The target is the molybdopterin synthase sulfur carrier subunit from an unclassified Phenylobacterium.

Target sequence: MTTTACAPPRPAGLPSAALHVLFFGKVADQFGRSLHLVIPPQGCPLSAVKSALADLVDGGAQALSASGVRAAVAQELVLDDTAWVRPGQEVAFFSAFSGG

Starting minibinder sequence: SSVFSKFIEIIKLLIDVVENGGDEEAIKLLLASFAKVINRNFPDESKEERVEKFKELFEIGQDIVKEELKDEEKKEVFKKIDWKKIKEEVIKKI

The predicted pose of the binder on its target:
Amino acid sequence: MTTTACAPPRPAGLPSAALHVLFFGKVADQFGRSLHLVIPPQGCPLSAVKSALADLVDGGAQALSASGVRAAVAQELVLDDTAWVRPGQEVAFFSAFSGG
Amino acid sequence: SSVFSKFIEIIKLLIDVVENGGDEEAIKLLLASFAKVINRNFPDESKEERVEKFKELFEIGQDIVKEELKDEEKKEVFKKIDWKKIKEEVIKKI
Repeated sequence: MTTTACAPPRPAGLPSAALHVLFFGKVADQFGRSLHLVIPPQGCPLSAVKSALADLVDGGAQALSASGVRAAVAQELVLDDTAWVRPGQEVAFFSAFSGG
Repeated sequence: SSVFSKFIEIIKLLIDVVENGGDEEAIKLLLASFAKVINRNFPDESKEERVEKFKELFEIGQDIVKEELKDEEKKEVFKKIDWKKIKEEVIKKI
């Protein structure tokens, strides 16, 4: 039952299970261009990644839940948050720039 | 099902990225995403067969997105994008 926790790296840095996260467009205003997130060694669903990110900054939840936000896991665009993410992969978020 | 839906979404997202400054890293990732989708979904096909499937899906997806666009700014972006060059760059990644 320890499969779902995601967390930012500790300041002392033991990123053995780190995920590299990239942000493009307006979401980068909230999160910066990139960050690292510790995830379970067996992986987790993208929804868990989004939940952890939402807790990191003011407005993060709103930014990631906005209509038209898309994600890619290991450079492949995904259509929903059930996609499985594994340590060492890259996740990218793209904000919608115009309505939706 | 999901292959074609991903193509549509990548094309839409590419238009959005170009409209909003054309972030080169984002564009490179979207071009790679086309190739990743093809290679994941047709892993037993030859490169030539995967390229032909990509071309077919890309052209159909372009046509659908062109017809769905309602925003005049996005229509202008669609016209400005060198879709032939985009296609050629994706083929290099397949």

All structures and outcomes here are computed, so a prediction rather than an assay decides each comparison.

The first mutant carries S5F in helix 1 of the binder, where S5 only grazes target L79. If this substitution is made, the binder is predicted to bind worse. F5 also just grazes L79, so the larger ring adds no packing, and the contacts do not explain the decline. The starting design remains the parent sequence.

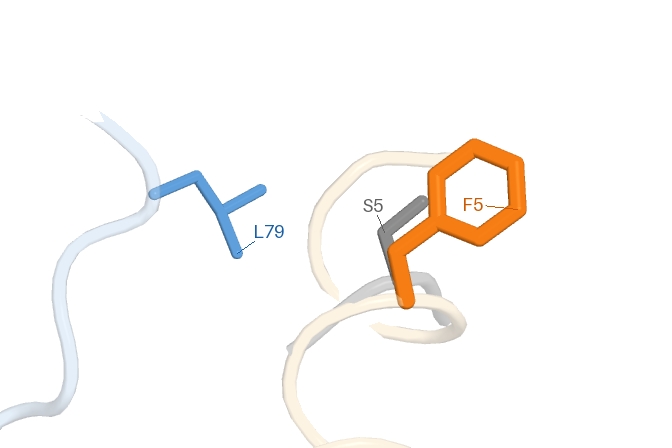
S5F beside target L79, with the old side chain in gray, the new one in orange and target residues in blue. These views use one predicted model apiece and draw its polar contacts as dashes; the text goes by what most predictions agree on, which may be fewer bonds.

The next mutant combines E9M, I10L, N20V and K36Q. In helix 1, E9 forms a salt bridge with target R70 and rests on L79, I10 lies against target L77, and N20 meets target F97. In helix 2, K36 touches target Q75 and E76. Should these substitutions be made, predicted recognition deteriorates sharply. No reliable bound structure emerges. Methionine cannot replace the charge that pairs with R70, but any of the four changes may contribute.

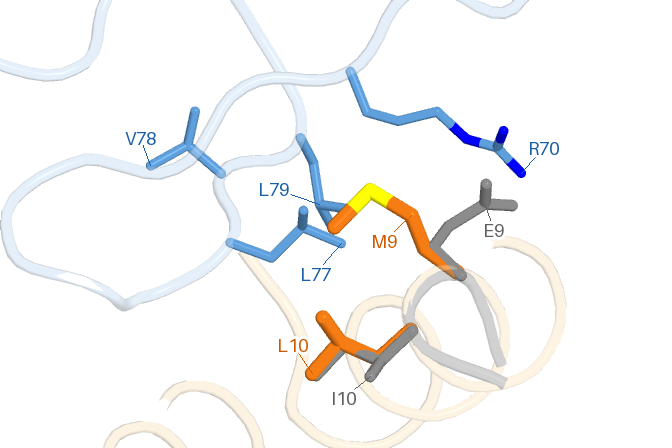
E9M and I10L, laid onto the parent's pose, near target R70, L77, V78 and L79.

E9D, E19V, E25I and R40E come together. E9 pairs with target R70, while E19 has no lasting target contact. In helix 2, E25 packs against target F24 and pairs with R33, and R40 pairs with target E76. Following these substitutions, the binder is expected to bind far less tightly. The model cannot place it with confidence. Shortening one acid, removing another and putting a negative charge opposite E76 could each disrupt a salt bridge.

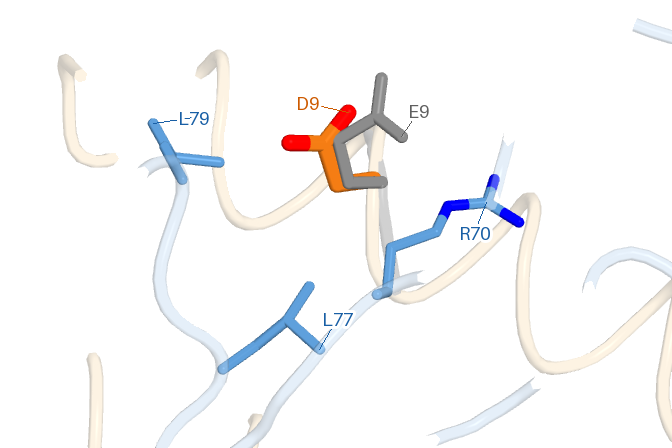
E9D, laid onto the parent's pose, near target R70, L77 and L79.

E9Y alone replaces the glutamate that contacts target R70 and L79. For this mutant, predicted association is strongly disfavored relative to the parent sequence. Its position on the target is uncertain. Since nothing else changes, position 9 itself matters, probably because a neutral ring cannot complement the arginine as a carboxylate does.

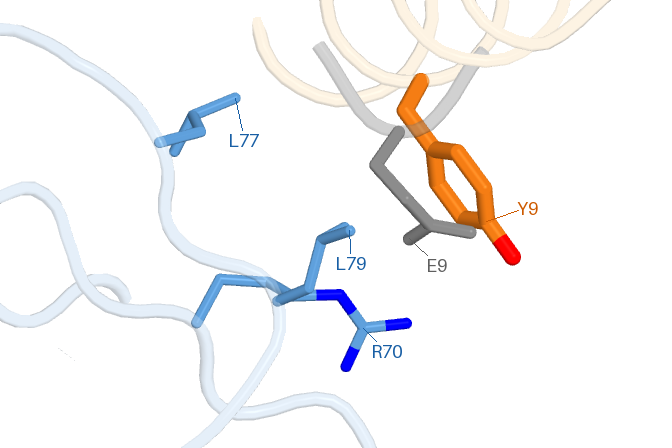
E9Y with target R70, L77 and L79.

Another mutant carries L13I, D16Q, E25K and L30V. L13 sits against target R70 and F94, and D16 pairs with R70 and touches F97. E25 pairs with target R33, and L30, also in helix 2, rests on F94. The predicted binding outlook is strongly negative. No dependable pose is found. A lysine facing R33 could be repulsive and a valine may fall short of F94, though neither is tested alone.

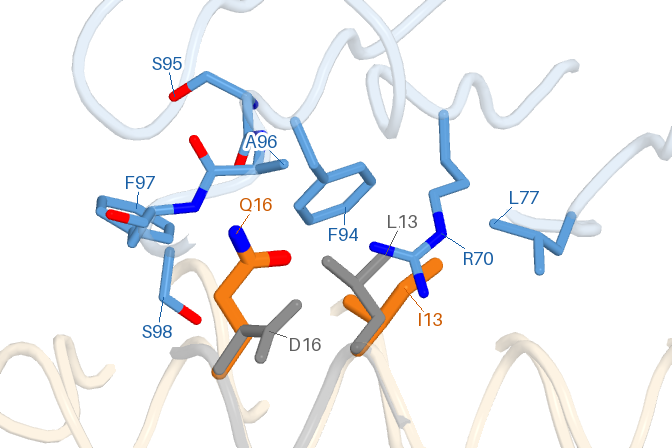
L13I and D16Q, laid onto the parent's pose, near target R70, L77 and F94 through S98.

K6R alters a helix 1 lysine that pairs with target E76, hydrogen bonds to the L77 backbone and packs against L77 and L79. Carrying it, the binder is predicted to bind much worse than the parent sequence. R6 keeps the backbone bond and the L79 contact but gives up the rest. Binder I10 leaves target L77, while binder L13 moves onto it and, like D16, loses its contact with R70. The bulkier guanidinium seems to shift how the helix sits, despite preserving the charge.

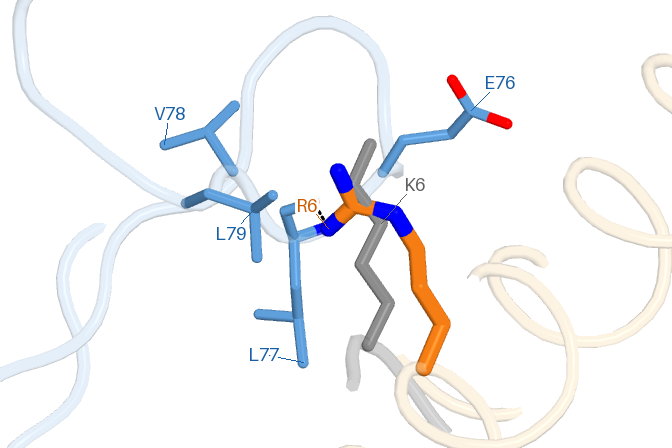
K6R with target E76, L77, V78 and L79.

S2E, E9Y, V17T and L30I are made together. S2 brushes target L79, E9 pairs with R70, V17 brushes F97 and L30 lies on F94. If these substitutions are made, the binder is expected to bind far worse. E2 and I30 keep the old contacts, T17 drifts out of touch, and binder K6 loses its bond to the target L77 backbone. Y9 packs against target R70, L77 and L79. Given the result for E9Y alone, this packing probably does not make up for the missing salt bridge.

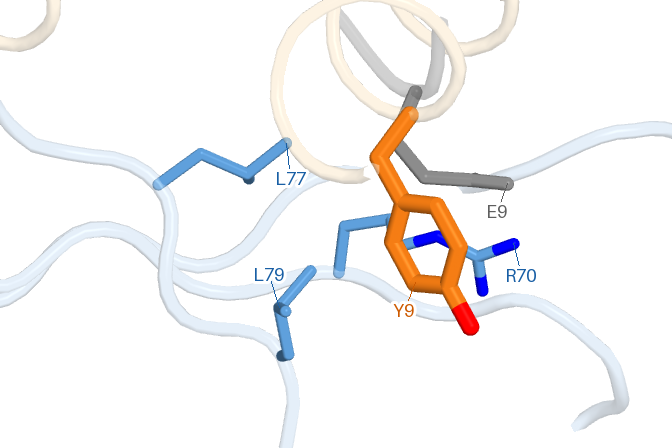
E9Y in the combined mutant, with target R70, L77 and L79.

A32Y changes a helix 2 alanine that lies against target Q75. Should it be made, predicted recognition deteriorates greatly. The complex has no well-defined arrangement. The helix may pass too close to Q75 to leave room for a ring.

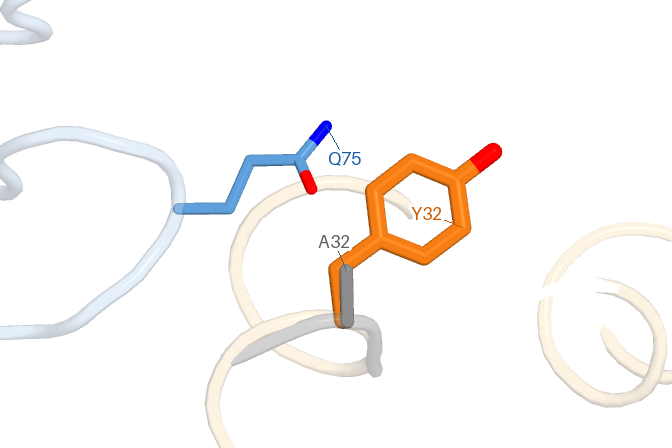
A32Y with target Q75.

V17W replaces a helix 1 valine that only skims target F97. Following this substitution, the binder is predicted to bind much less tightly. W17 reaches target F24, G25 and F94, binder L13 gains contact with target L77, and binder D16 loses its salt bridge to R70. The indole may nudge the helix out of its preferred seat, so added hydrophobic contact need not mean a better fit.

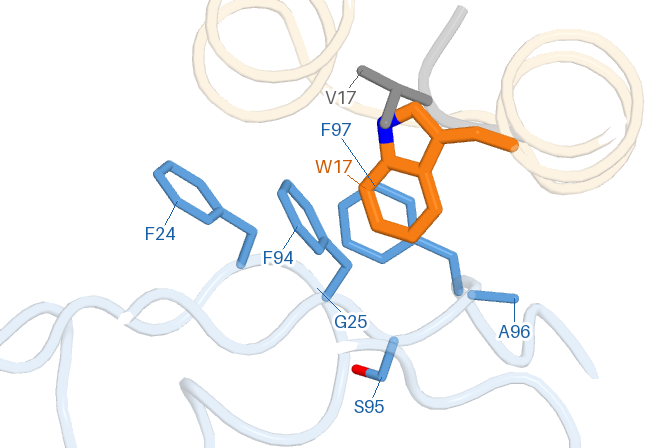
V17W with target F24, G25 and F94 through F97.

The next mutant carries D23E, A26I, L29F and A32E. D23, in the loop before helix 2, pairs with target R33. Along that helix, A26 touches target F24 and F94, L29 touches both of these and Q75, and A32 meets Q75. For this binder, computed association is heavily disfavored relative to the parent sequence. No convincing pose results. Every substitution enlarges a side chain, which suggests crowding without identifying where.

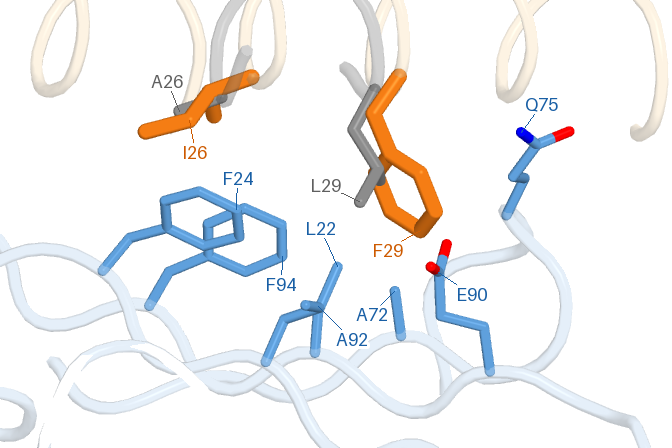
L29F and A26I among target residues including F24, Q75 and F94.

E9K, I10L, D16L and L29K form another mutant. E9 and D16 both pair with target R70, I10 rests on L77, and L29 lies against F24, Q75 and F94. The computed binding outlook is very unfavorable. The binder's placement is unresolved. Plausible causes include a positive charge facing R70 and another pushed against the target's phenylalanines, but the effects cannot be separated.

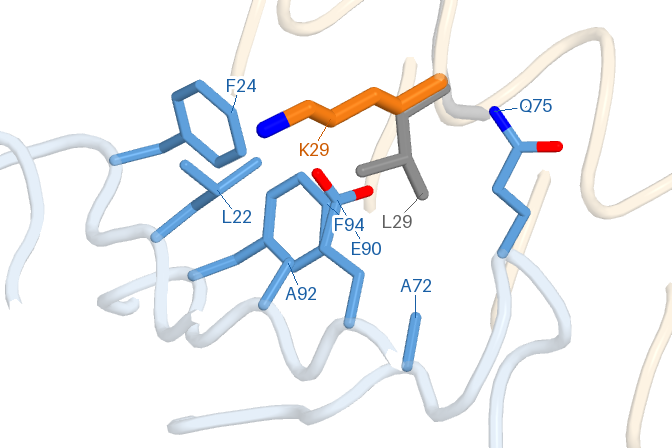
L29K, laid onto the parent's pose, among target residues including F24, Q75 and F94.

D16N alone changes the helix 1 aspartate that pairs with target R70 and touches F97. Carrying it, the binder is predicted to bind better than the parent sequence. N16 trades those contacts for a hydrogen bond to the backbone of target S95. An amide can donate a hydrogen bond where a carboxylate cannot, and with binder E9 already serving R70, this may be the better use of the position. Losing this salt bridge is therefore unlikely to explain the K6R and V17W results by itself. The D16N mutant becomes the parent sequence.

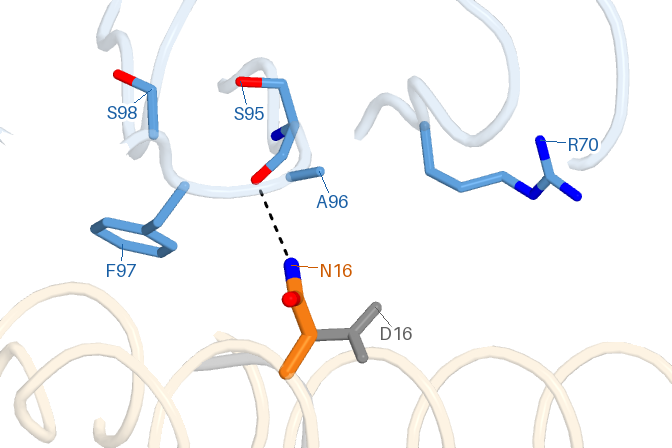
D16N with target R70 and S95 through S98.

A32T revisits the alanine against target Q75. If it is made, the binder is expected to bind far worse. Again the model settles on no trustworthy pose. Even a modest enlargement appears too much here, and threonine's branched side chain also suits a helix less well than alanine does.

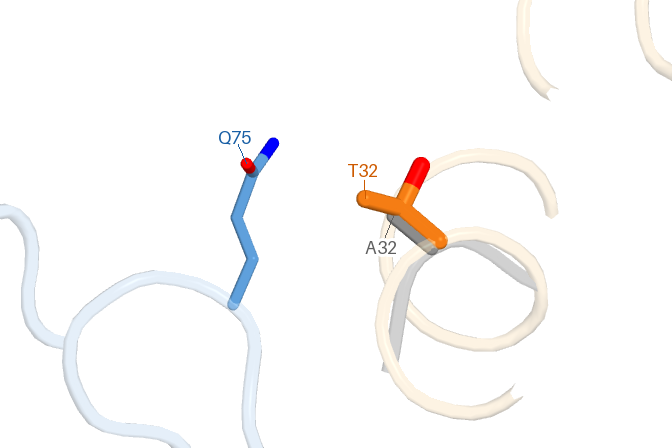
A32T with target Q75.

S1G, L13I, N16S and S33T are combined. S1, at the binder's N-terminus, grazes target L79, L13 rests on R70 and F94, and N16 bonds to the S95 backbone. In helix 2, S33 bonds to the backbones of target Q75 and L77. Should these substitutions be made, predicted recognition falls steeply. G1 makes no stable contact, I13 adds target A96, and S16 touches A96 and bonds to the F97 backbone instead. T33 keeps the Q75 bond but merely packs against L77. Binder K6 loses its polar contacts with target E76 and L77, and binder I10 leaves L77. A looser hold on this loop may be responsible, though no one substitution can be blamed.

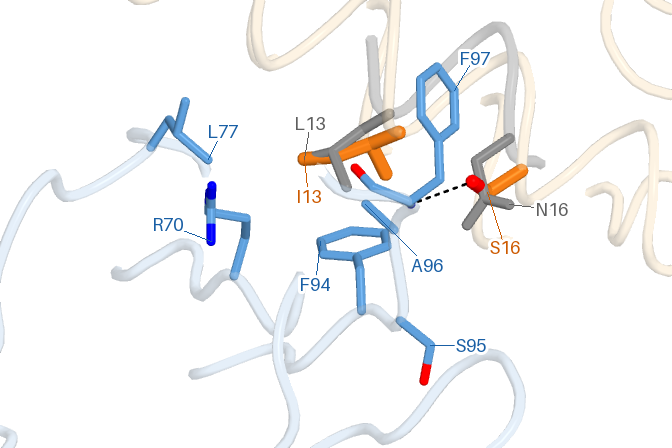
L13I and N16S with target R70, L77 and F94 through F97.

L13I is now made alone, at the leucine lying against target R70 and F94. Following it, the binder is predicted to bind about as tightly as the parent sequence. I13 keeps the same partners, so either aliphatic shape seems to fit, and this substitution alone is unlikely to account for the earlier losses. The parent sequence stays unchanged.

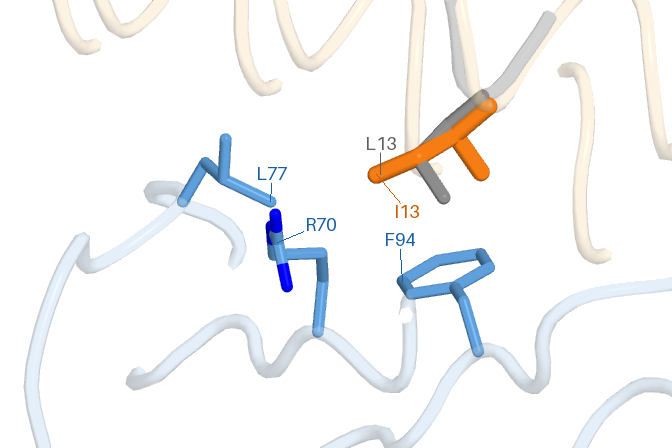
L13I with target R70, L77 and F94.

S1F replaces the terminal serine that brushes target L79. For this mutant, predicted association is strongly disfavored relative to the parent sequence. F1 finds no persistent partner on the target, and the contacts offer no explanation for so large a drop.

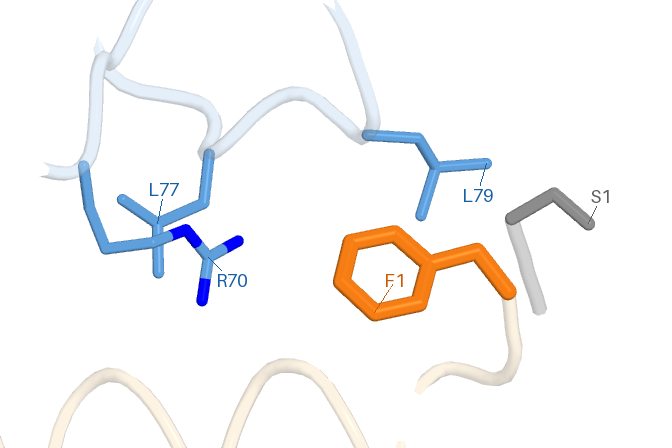
S1F with target R70, L77 and L79.

The next mutant carries L13I, L29I, V37I and E68M. L13 meets target R70 and F94, and L29 meets F24, Q75 and F94. V37 in helix 2 touches target E76, while E68 in helix 3 has no regular contact. The predicted binding outlook is positive. All three isoleucines keep their predecessors' partners, and M68 just reaches target G100. Binder E9 gains packing against target L79, binder E25 comes near the like-charged target E90, and binder K6 loses its salt bridge to E76. Subtly better packing may outweigh these electrostatic costs. L13I is neutral alone, but the individual roles of the others are unknown. All four pass into the new parent sequence.

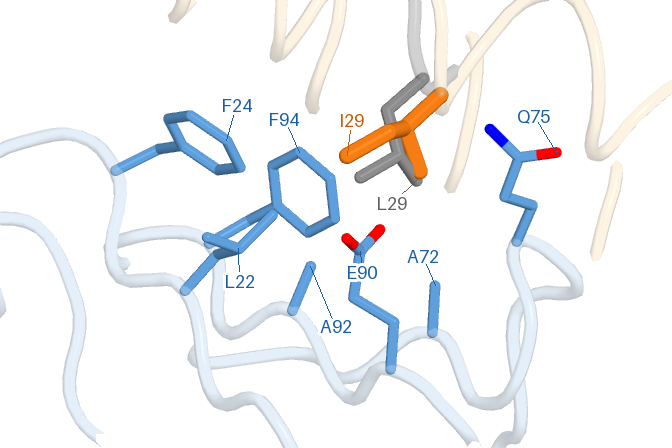
L29I among target residues including F24, Q75 and F94.

K6G, E9W, K12R and M68F are made together. In the current parent sequence, K6 lies against target L77 and L79, E9 pairs with R70, K12 in helix 1 touches F97, and M68 skims G100. Carrying these substitutions, the binder is predicted to bind much worse. No credible complex is obtained. Glycine removes a packing side chain and may weaken the helix, while tryptophan removes the partner of R70, in line with the other losses involving position 9.

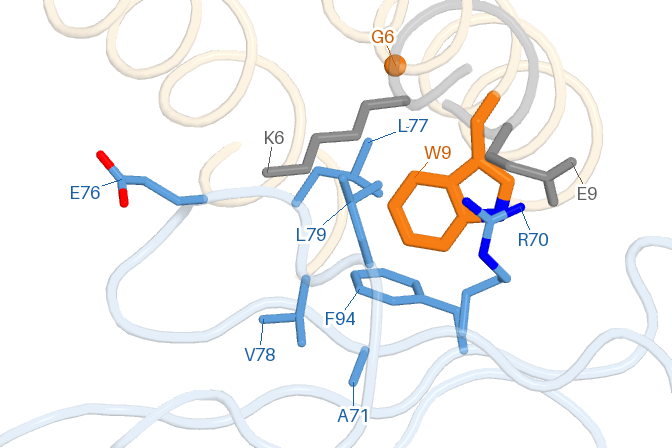
E9W and K6G with target R70, A71, E76 through L79 and F94.

The best design overall carries L13I, D16N, L29I, V37I and E68M. It has a confidently modelled interface and is predicted to bind better than the starting design.

Final sequence: SSVFSKFIEIIKILINVVENGGDEEAIKILLASFAKIINRNFPDESKEERVEKFKELFEIGQDIVKEMLKDEEKKEVFKKIDWKKIKEEVIKKI

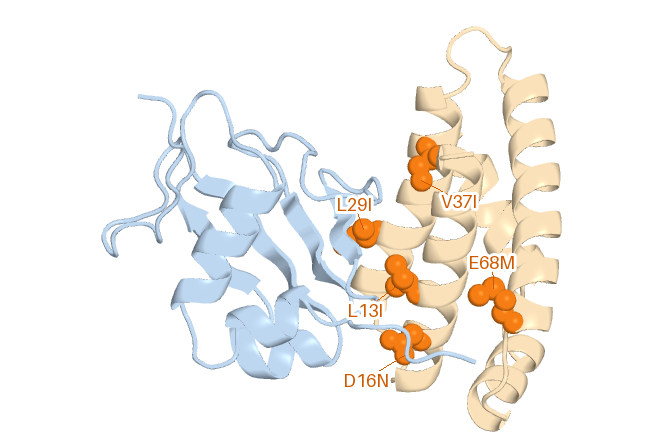
The final complex, with the target in pale blue, the binder in pale orange and side chains that differ from the start as orange spheres.

Against this target, the predictions favor two helices presenting medium-sized aliphatic side chains. Binder I10 covers target L77, leucine or isoleucine at 13 meets R70 and F94, and I29 and L30 lie on F94, with A26 and I29 against F24. Binder K6 packs against target L77 and L79, and I37 against E76. Target F97 is met by binder K12, I15 and K74.

Among the polar positions, the predictions favor glutamate at binder position 9, opposite target R70. The best design also keeps D23 and E25 opposite target R33, R40 opposite E76, and S33 bonded to the Q75 and L77 backbone, although none of these is tested alone. Asparagine is favored over aspartate at 16, even though its bond to target S95 is not among the final model's contacts.

The predictions disfavor enlarging A32 beside target Q75, exchanging K6 for arginine, and placing aromatic rings at binder positions 1, 5, 9 or 17. Mutants that reverse a charge in the salt bridges to R70, R33 or E76 also fare poorly, though always with other substitutions present. The modelled gains come from changes that largely preserve side-chain size.